The target was the Tse2 ADP-ribosyltransferase toxin domain-containing protein from Pseudomonadota.

Target sequence: MPTTKTDLFRAMKTGQSDGEFHIEGVARDGLLYPRFEATEYYDADKVKRVSQADIDIKRNDVSGELEVQTKGGTSLHDKSGWFGHDDWRYFQIPNGTDYPEGIVLHKGKGAKQNRARTVRATHYQIEPKIPMTVDAFKGALDTFARAAVVRSIALAKAVK

Starting minibinder sequence: MSRSEELEEEIRKTVESLIKEGIYDRMEIVFEALSILDDKGYINGSADAFDLEEVRSRIMNALQ

Folding the sequences together gives this model.
């Protein structure tokens, strides 16, 4: 079972969570989902534009199933607070959290400074190891989030 | 130059700079660029700031 090698943090904009990240040791579904679908919007000049998804998706020609590809994924940082705390909260994945074999953590180029927030962090990305259905990827991400909550609780008990 | 045109130029410069530093993953570029533009007041902290989702989308489109 692969394990995380550093603390990792998922930035979540305020209003996207109405309560605790977890209930009774179970993470809320969707905490680690990338944006799966492109959406349309109108820019400041009222021109229709497309807001791109975070991860590539292709339809499998044989099965008809939508499959996430290995390009793109879910963004994390190895420090909390990348966007500050005014409009953001952070879900922690502690160092040593187990994650499913079907996903990988791709470490970014190197630590960068968020100047306004005085935070220096390395970007990480959760990616599927190989193409898989969207539902399989969601399941892997939810399993990972639950493992993070379980580890957080275990670490808190060890300190007490 | 309009504020929107100003944003587009700043995005282009920011993305080019990140690529020159050797950052090629699109989501890494997006998150780094968002941080840089936020620091410059394009997302928060001014009356003429843009919505974060619009800035994200413009960065993504610049990577096409």
């Amino acid at each position: 079972m692969p394990t995380t090698k550093t603390d990792l943090f998922r930035a979540m904009k305020t209003g996207q969570s109405d309560g605790e990240f977890h209930i009774e040791g179970v993470a809320r579904d969707g905490l680690l989902y990338p944006r799966f679908e492109a959406t349309e919007y109108y820019d400041a000049d009222k021109v229709k534009r497309v807001s791109q998804a975070d991860i590539d998706i292709k339809r499998n020609d044989v099965s008809g199933e939508l499959e996430v590809q290995t390009k793109g994924g879910t963004s994390l940082h190895d420090k909390s607070g990348w966007f500050g705390h005014d409009d953001w909260r952070y879900f922690q994945i502690p160092n040593g959290t187990d994650y499913p074999e079907g996903i990988v953590l791709h470490k970014g180029k190197g630590a960068k400074q968020n100047r306004a927030r005085t935070v220096r962090a390395t970007h990480y990305q959760i990616e599927p190891k190989i193409p898989m259905t969207v539902d399989a990827f969601k399941g892997a991400l939810d399993t990972f989030a639950r493992a993070a909550v379980v580890r957080s609780i275990a670490l808190a008990k060890a300190v007490k | 130059m309009s504020r929107s045109e100003e944003l587009e130029e700043e995005i282009r410069k920011t993305v080019e700079s990140l690529i020159k530093e050797g950052i090629y993953d699109r989501m890494e570029i997006v998150f780094e660029a968002l941080s840089i533009l936020d620091d410059k007041g394009y997302i928060n902290g001014s009356a003429d700031a843009f919505d974060l989702e619009e800035v994200r989308s413009r960065i993504m489109n610049a990577l096409q």

All structures and effects on binding were computed by a prediction model, not measured.

## Mutant 1: Asp25Arg

The predicted consequence of Asp25Arg for complex formation was a large gain. In the binder loop before helix 2, Asp25 had hydrogen-bonded to target Gln125 but sat near the like charge of target Glu127. Arginine formed a salt bridge with that glutamate, hydrogen-bonded to target His106 and lay against all three residues. Turning repulsion into attraction likely explained the gain, and the edit was carried forward.

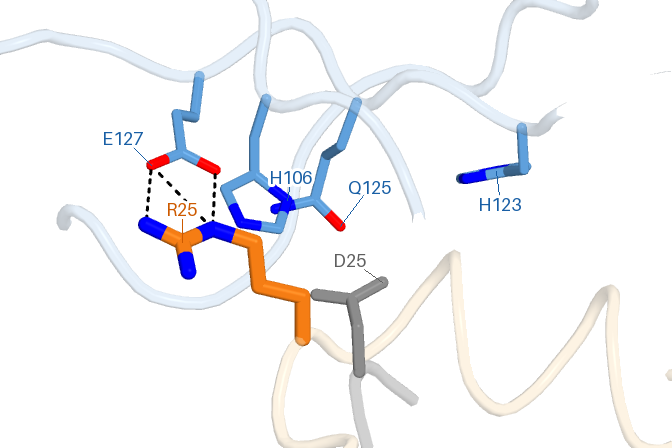
Asp25Arg near target His106, Gln125 and Glu127, with the old side chain gray, the new one orange and target residues blue. Throughout, dashed lines are the polar contacts of just the one model drawn; only those that persist from model to model count as bonds in the text.

## Mutant 2: Ser57Asn

Ser57Asn in binder helix 3 was expected to leave affinity about the same. Asparagine kept serine's contact with target Tyr41 and added a hydrogen bond to target Ser51. Such a bond may only repay the cost of displacing water. The running best stayed unchanged.

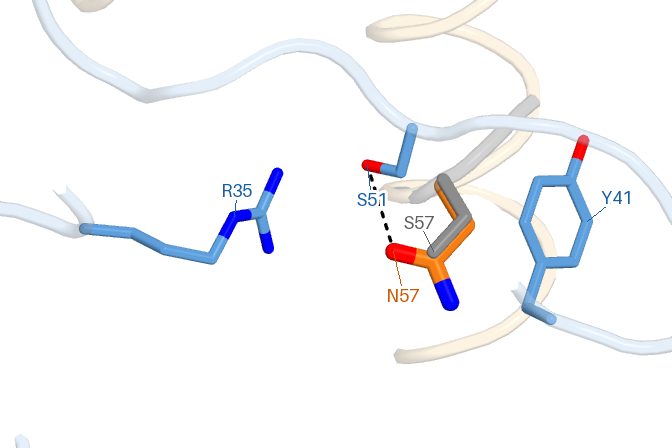
Ser57Asn with target Arg35, Tyr41 and Ser51.

## Mutant 3: Asp39Gln and Ile43Asp

According to the prediction, Asp39Gln with Ile43Asp made the binder far worse at holding the target. Position 39 in helix 2 only grazed target Arg117, before and after. In the following loop, Asp43 formed a salt bridge with target Arg115, but the backbone hydrogen bonds from binder positions 43 and 44 to that arginine disappeared. The loop may have been disturbed, though neither edit was tested alone. Both were dropped.

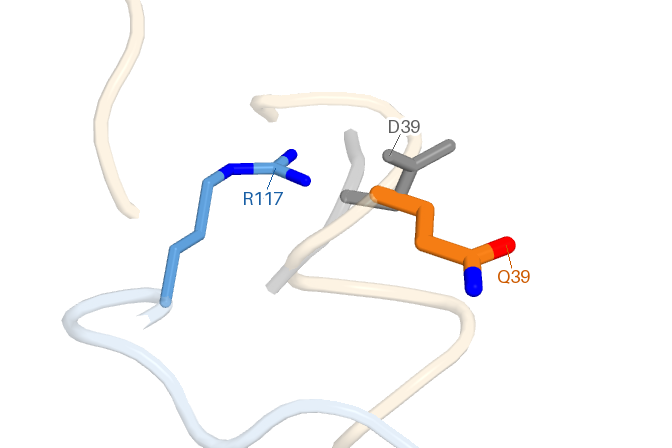
Asp39Gln near target Arg117, with the old binder laid onto the new pose.

## Mutant 4: Glu28Ile and Gly45Glu

Modeling suggested that, with Glu28Ile and Gly45Glu, the binder lost much affinity. In helix 2, Glu28 had hydrogen-bonded to the backbone of target Lys109. Isoleucine could not, although it touched target His106, Gly108, His123 and Gln125. Binder loop residue Glu45 formed a salt bridge with target Arg115, which glycine had scarcely reached. The new contacts perhaps failed to compensate for the lost hydrogen bond, and the pair was discarded.

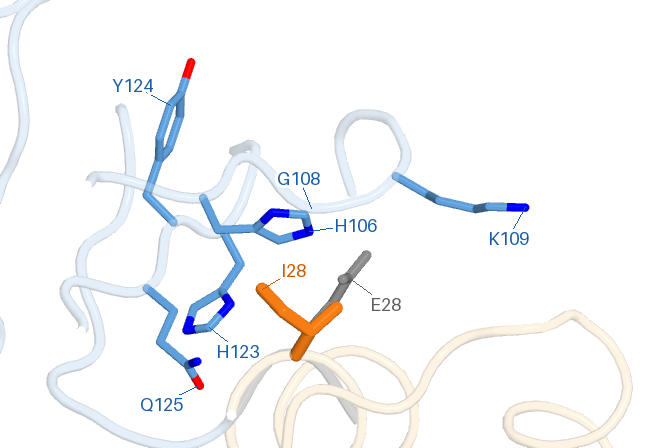
Glu28Ile among target His106, Gly108, Lys109, His123 and Gln125.

## Mutant 5: Arg25Lys and Leu34Phe

The mutant carrying Arg25Lys and Leu34Phe was predicted to bind less strongly. Lysine kept the salt bridge with target Glu127 but lost the hydrogen bond to target His106 and the contact with target Gln125. In helix 2, Phe34 rested on target Trp82 and Phe83, where leucine had only brushed the latter. Arginine's broader head may fit its site better, but the larger ring could also have been costly. Neither edit was kept.

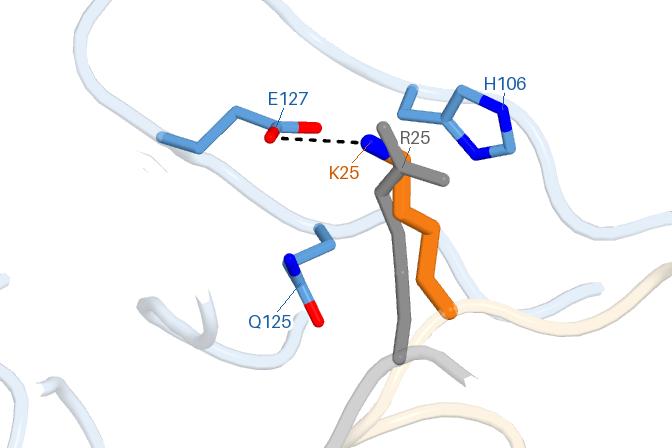
Arg25Lys with target His106, Gln125 and Glu127.

## Mutant 6: Glu21Trp and Met60His

Relative to the running best, Glu21Trp with Met60His was predicted to bind worse. Position 21 in helix 1 lost its backbone hydrogen bond to target Lys109, leaving a bulky tryptophan with little target contact. In helix 3, methionine had lain against target Ser51 and Gln52, whereas histidine touched target Gln52 and Asp54. Either edit could have been responsible, and both were set aside.

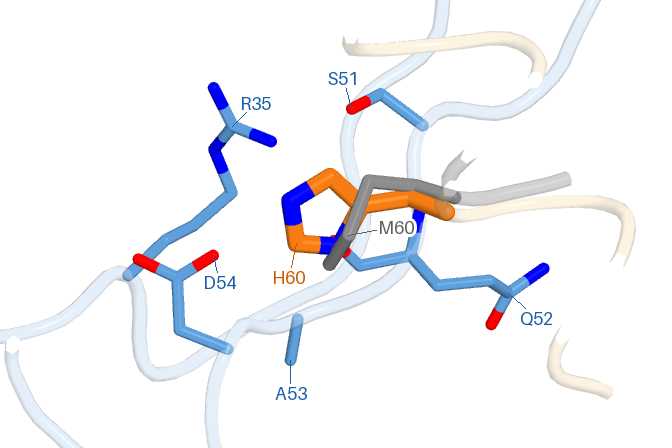
Met60His near target Ser51, Gln52 and Asp54.

## Mutant 7: Glu28Ala and Glu32Thr

For Glu28Ala with Glu32Thr, the computed effect on complex formation was a large loss. Ala28 touched target His123 but gave up the hydrogen bond to the target Lys109 backbone. Thr32, one helical turn along, stayed against target Lys112 without glutamate's salt bridge. Removing both acids beside these lysines plausibly cost attraction, and the pair was not retained.

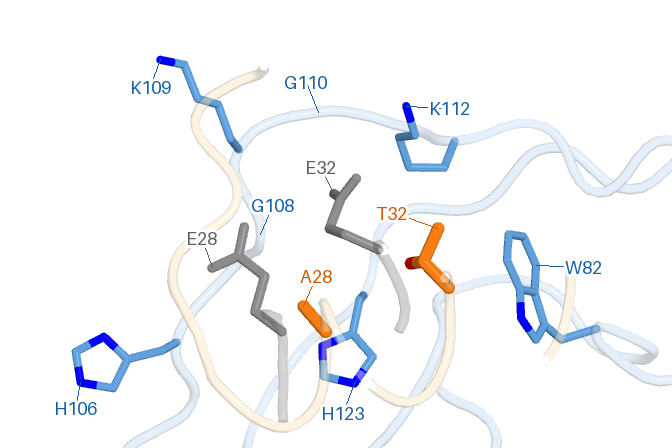
Glu28Ala and Glu32Thr with target Gly108, Lys109, Lys112 and His123.

## Mutant 8: Arg26Asn

Arg26Asn was expected to lower affinity sharply. At the start of binder helix 2, arginine had formed a salt bridge with target Asp56, hydrogen-bonded to the target Ala53 backbone and touched target Gln52 and Gly72. The shorter, neutral asparagine contacted only target Lys71. This single edit suggested that reach and positive charge mattered here, and Arg26 stayed.

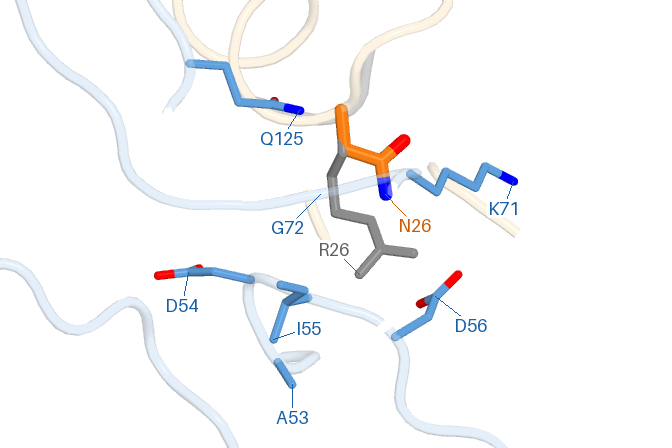
Arg26Asn near target Ala53, Asp56, Lys71 and Gly72.

## Mutant 9: Phe31Arg and Met60Tyr

Phe31Arg with Met60Tyr left the binder far worse at holding the target, according to the prediction. Phe31 in helix 2 had nestled among target His77, Trp82, Lys112 and His123, and Met60 against target Ser51 and Gln52. The mutant could not be placed reliably, so its contacts were unknown. A charge in that largely aromatic pocket was one plausible cause. Both edits were dropped.

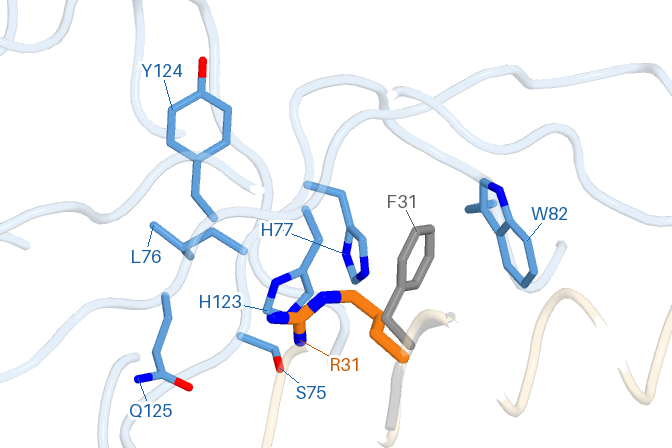
Phe31Arg laid onto the earlier design's pose, near target His77, Trp82 and His123.

## Mutant 10: Met27Asn and Ser57Asn

With Met27Asn and Ser57Asn, the binder gained modeled affinity. In helix 2, Met27 had leaned on target Asp54 and Gln125. Asparagine kept the first contact and used its side chain to hydrogen-bond to target Gln125 and the target Gly73 backbone. Asn57 again bonded to target Ser51. Since Ser57Asn alone had made little difference, Met27Asn likely drove the gain by satisfying polar neighbors, though the edits may have cooperated. Both joined the running best.

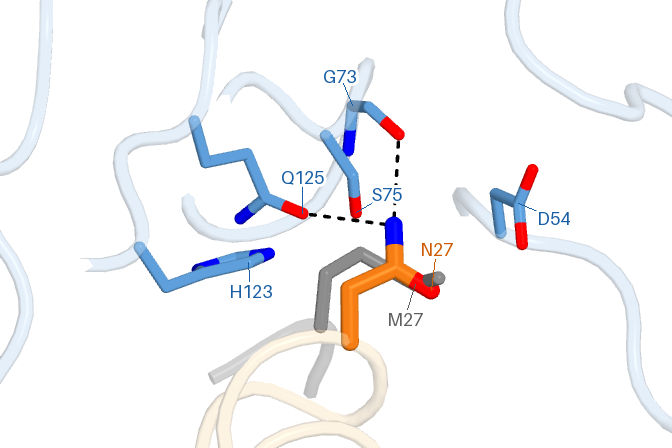
Met27Asn with target Asp54, Gly73 and Gln125.

## Mutant 11: Asn27Tyr and Ser35Asp

The mutant with Asn27Tyr and Ser35Asp, both in helix 2, was expected to bind far less strongly. No dependable arrangement of the complex emerged. Tyrosine may have been too large for the polar site Asn27 had occupied, while aspartate put a charge where serine had fitted against target Trp82 and Lys112. Neither was carried forward.

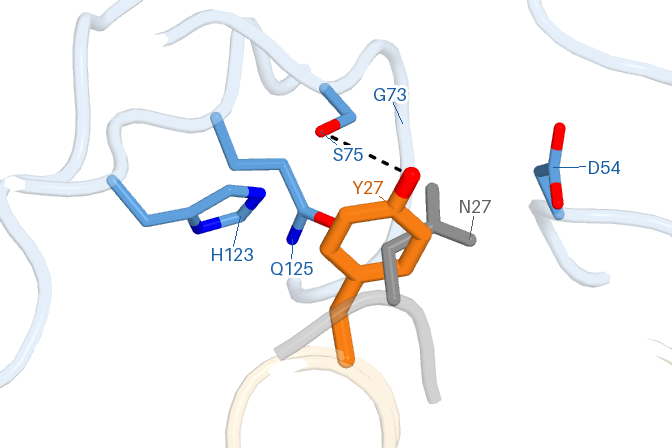
Asn27Tyr near target Asp54, Gly73 and Gln125.

## Mutant 12: Phe31Val

Compared with the running best, Phe31Val was predicted to bind far worse. Valine still touched target His77 and His123 and picked up target Phe83, but lost the ring's packing against target Trp82 and Lys112. Hydrophobicity alone seemed insufficient: a small, branched side chain fills less space and also favors helices less. Phe31 was retained.

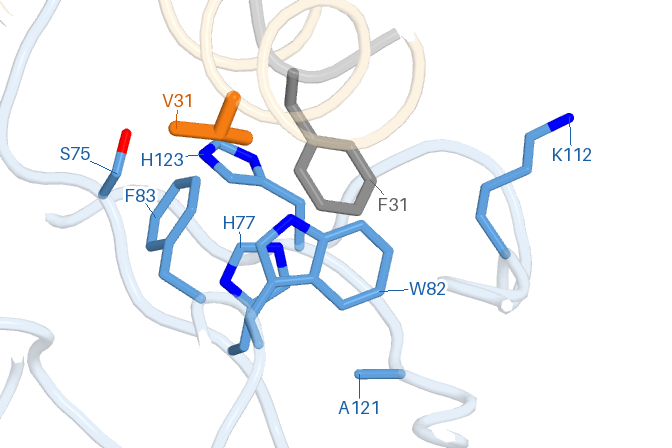
Phe31Val among target His77, Trp82, Phe83, Lys112 and His123.

## Mutant 13: Arg25Gln and Glu54Tyr

Arg25Gln with Glu54Tyr brought a large predicted loss in complex formation. Glutamine hydrogen-bonded to target His106, Gln125 and Glu127 but could not form arginine's salt bridge. In helix 3, position 54 left target Asp43 and Ala44 for target Tyr41 and Arg49, and the binder shifted as a whole. The missing charge at position 25 may have contributed, but its effect was not isolated. The pair was discarded.

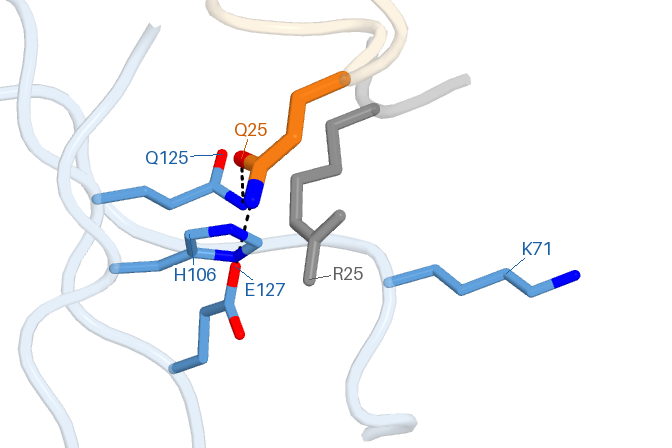
Arg25Gln with target Lys71, His106, Gln125 and Glu127.

## Mutant 14: Phe31Trp and Asn57Asp

Phe31Trp and Asn57Asp together were expected to lower affinity. Tryptophan kept phenylalanine's partners, adding contact with target Ala121 and a hydrogen bond to target His77. Asp57 still hydrogen-bonded to target Tyr41 and Ser51 but no longer packed against the tyrosine, and binder Glu54 lost contacts nearby. These mixed changes did not clearly explain the result. Neither edit was kept.

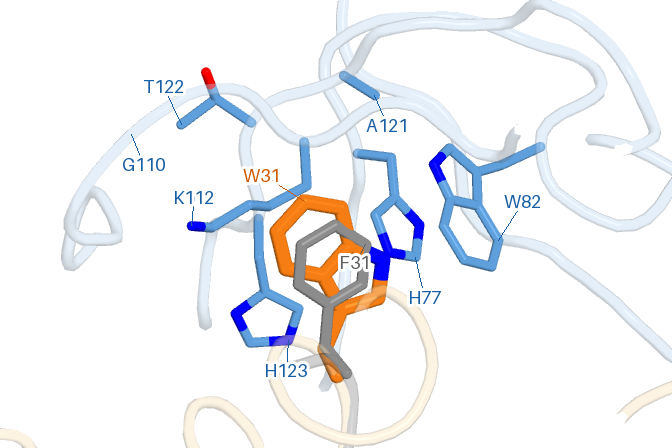
Phe31Trp among target His77, Trp82, Lys112, Ala121 and His123.

## Mutant 15: Ser4Asp and Asn44Gln

By the prediction, Ser4Asp with Asn44Gln made the binder about as good at holding the target as before. Position 4 in helix 1 lost its hydrogen bond to target Asp45. Loop position 44 traded a backbone hydrogen bond to target Arg115 for contact with target Ala116. These contacts were perhaps minor, or their effects canceled. The running best stood.

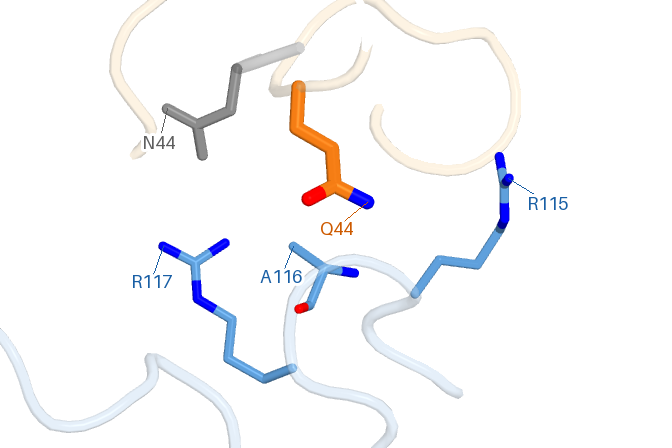
Asn44Gln beside target Arg115, Ala116 and Arg117.

## Mutant 16: Arg26Trp

Modeling suggested that the binder lost affinity upon Arg26Trp. Tryptophan spread over target Asp54, Ile55, Asp56 and Lys71, but forfeited arginine's salt bridge with target Asp56 and its hydrogen bond to the target Ala53 backbone. As with asparagine, a neutral residue seemed a poorer match for this acidic patch, and the edit was dropped.

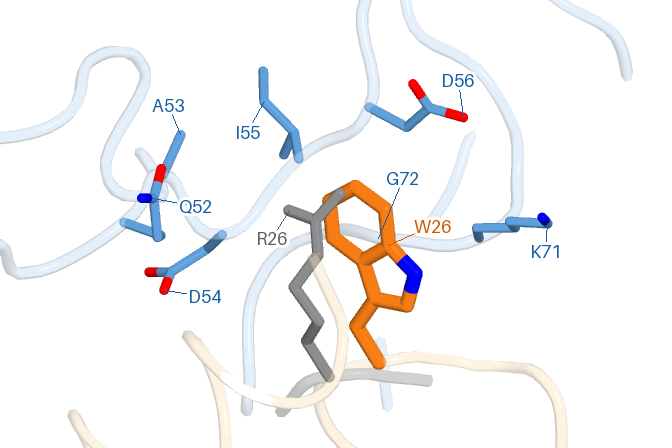
Arg26Trp near target Ala53, Asp54, Ile55, Asp56 and Lys71.

## Mutant 17: Glu32His and Gly45Ile

The mutant carrying Glu32His and Gly45Ile was predicted to bind more strongly. Histidine lost the salt bridge with target Lys112 but stayed against it and hydrogen-bonded to the target Lys109 backbone. Where binder Gly45 had made almost no contact, isoleucine settled onto target Trp82, Phe83 and Asn114. Covering that aromatic surface and adding the hydrogen bond may each have helped, but their contributions were not separated. Both edits were kept.

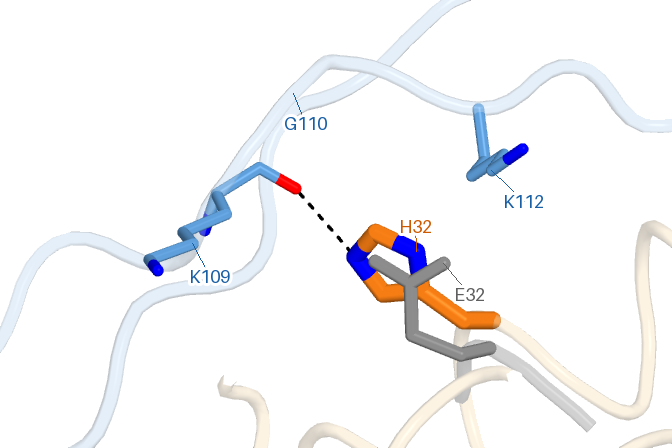
Glu32His with target Lys109, Gly110 and Lys112.

## The final design

Mutant 17 was the overall best and was predicted to bind far better than the starting design. It carried Asp25Arg, Met27Asn, Glu32His, Gly45Ile and Ser57Asn.

Final sequence: MSRSEELEEEIRKTVESLIKEGIYRRNEIVFHALSILDDKGYINISADAFDLEEVRNRIMNALQ

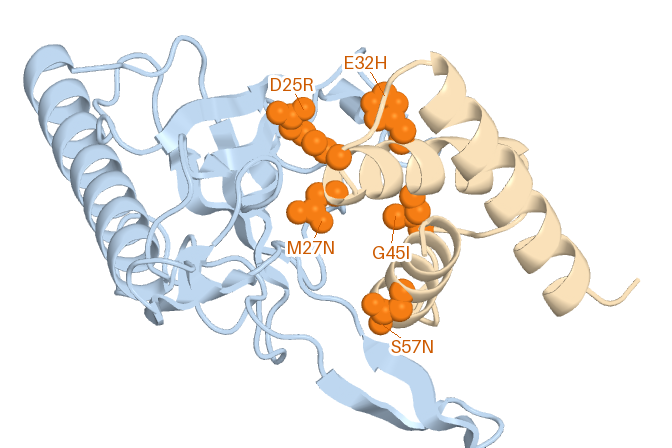
The final complex, with the target pale blue, the binder pale orange and side chains that differ from the start as orange spheres.

## What this target wants

The predictions favored an interface centered on binder helix 2 and its flanking loops. They preferred arginine at positions 25 and 26, facing target Glu127 and Asp56; a small polar asparagine at 27, bonding to target Gly73 and Gln125; and phenylalanine at 31, among target His77, Trp82 and His123.

Paired edits gave more tentative support to Glu28 and His32, both bonding to the target Lys109 backbone, and to hydrophobic Ile45 over target Trp82 and Phe83. Helix 3 extended the interface along target Ser51 and Gln52, with serine or asparagine acceptable at binder position 57.

The predictions argued against an acid at 25, a neutral replacement at 26 and a small side chain at 31. Mutants containing bulky Tyr27 or charged Arg31, or lacking Glu28, also fared far worse, though always alongside another edit. Extra contacts were no guarantee: both mutants that introduced an acid to pair with target Arg115 were predicted to bind far worse.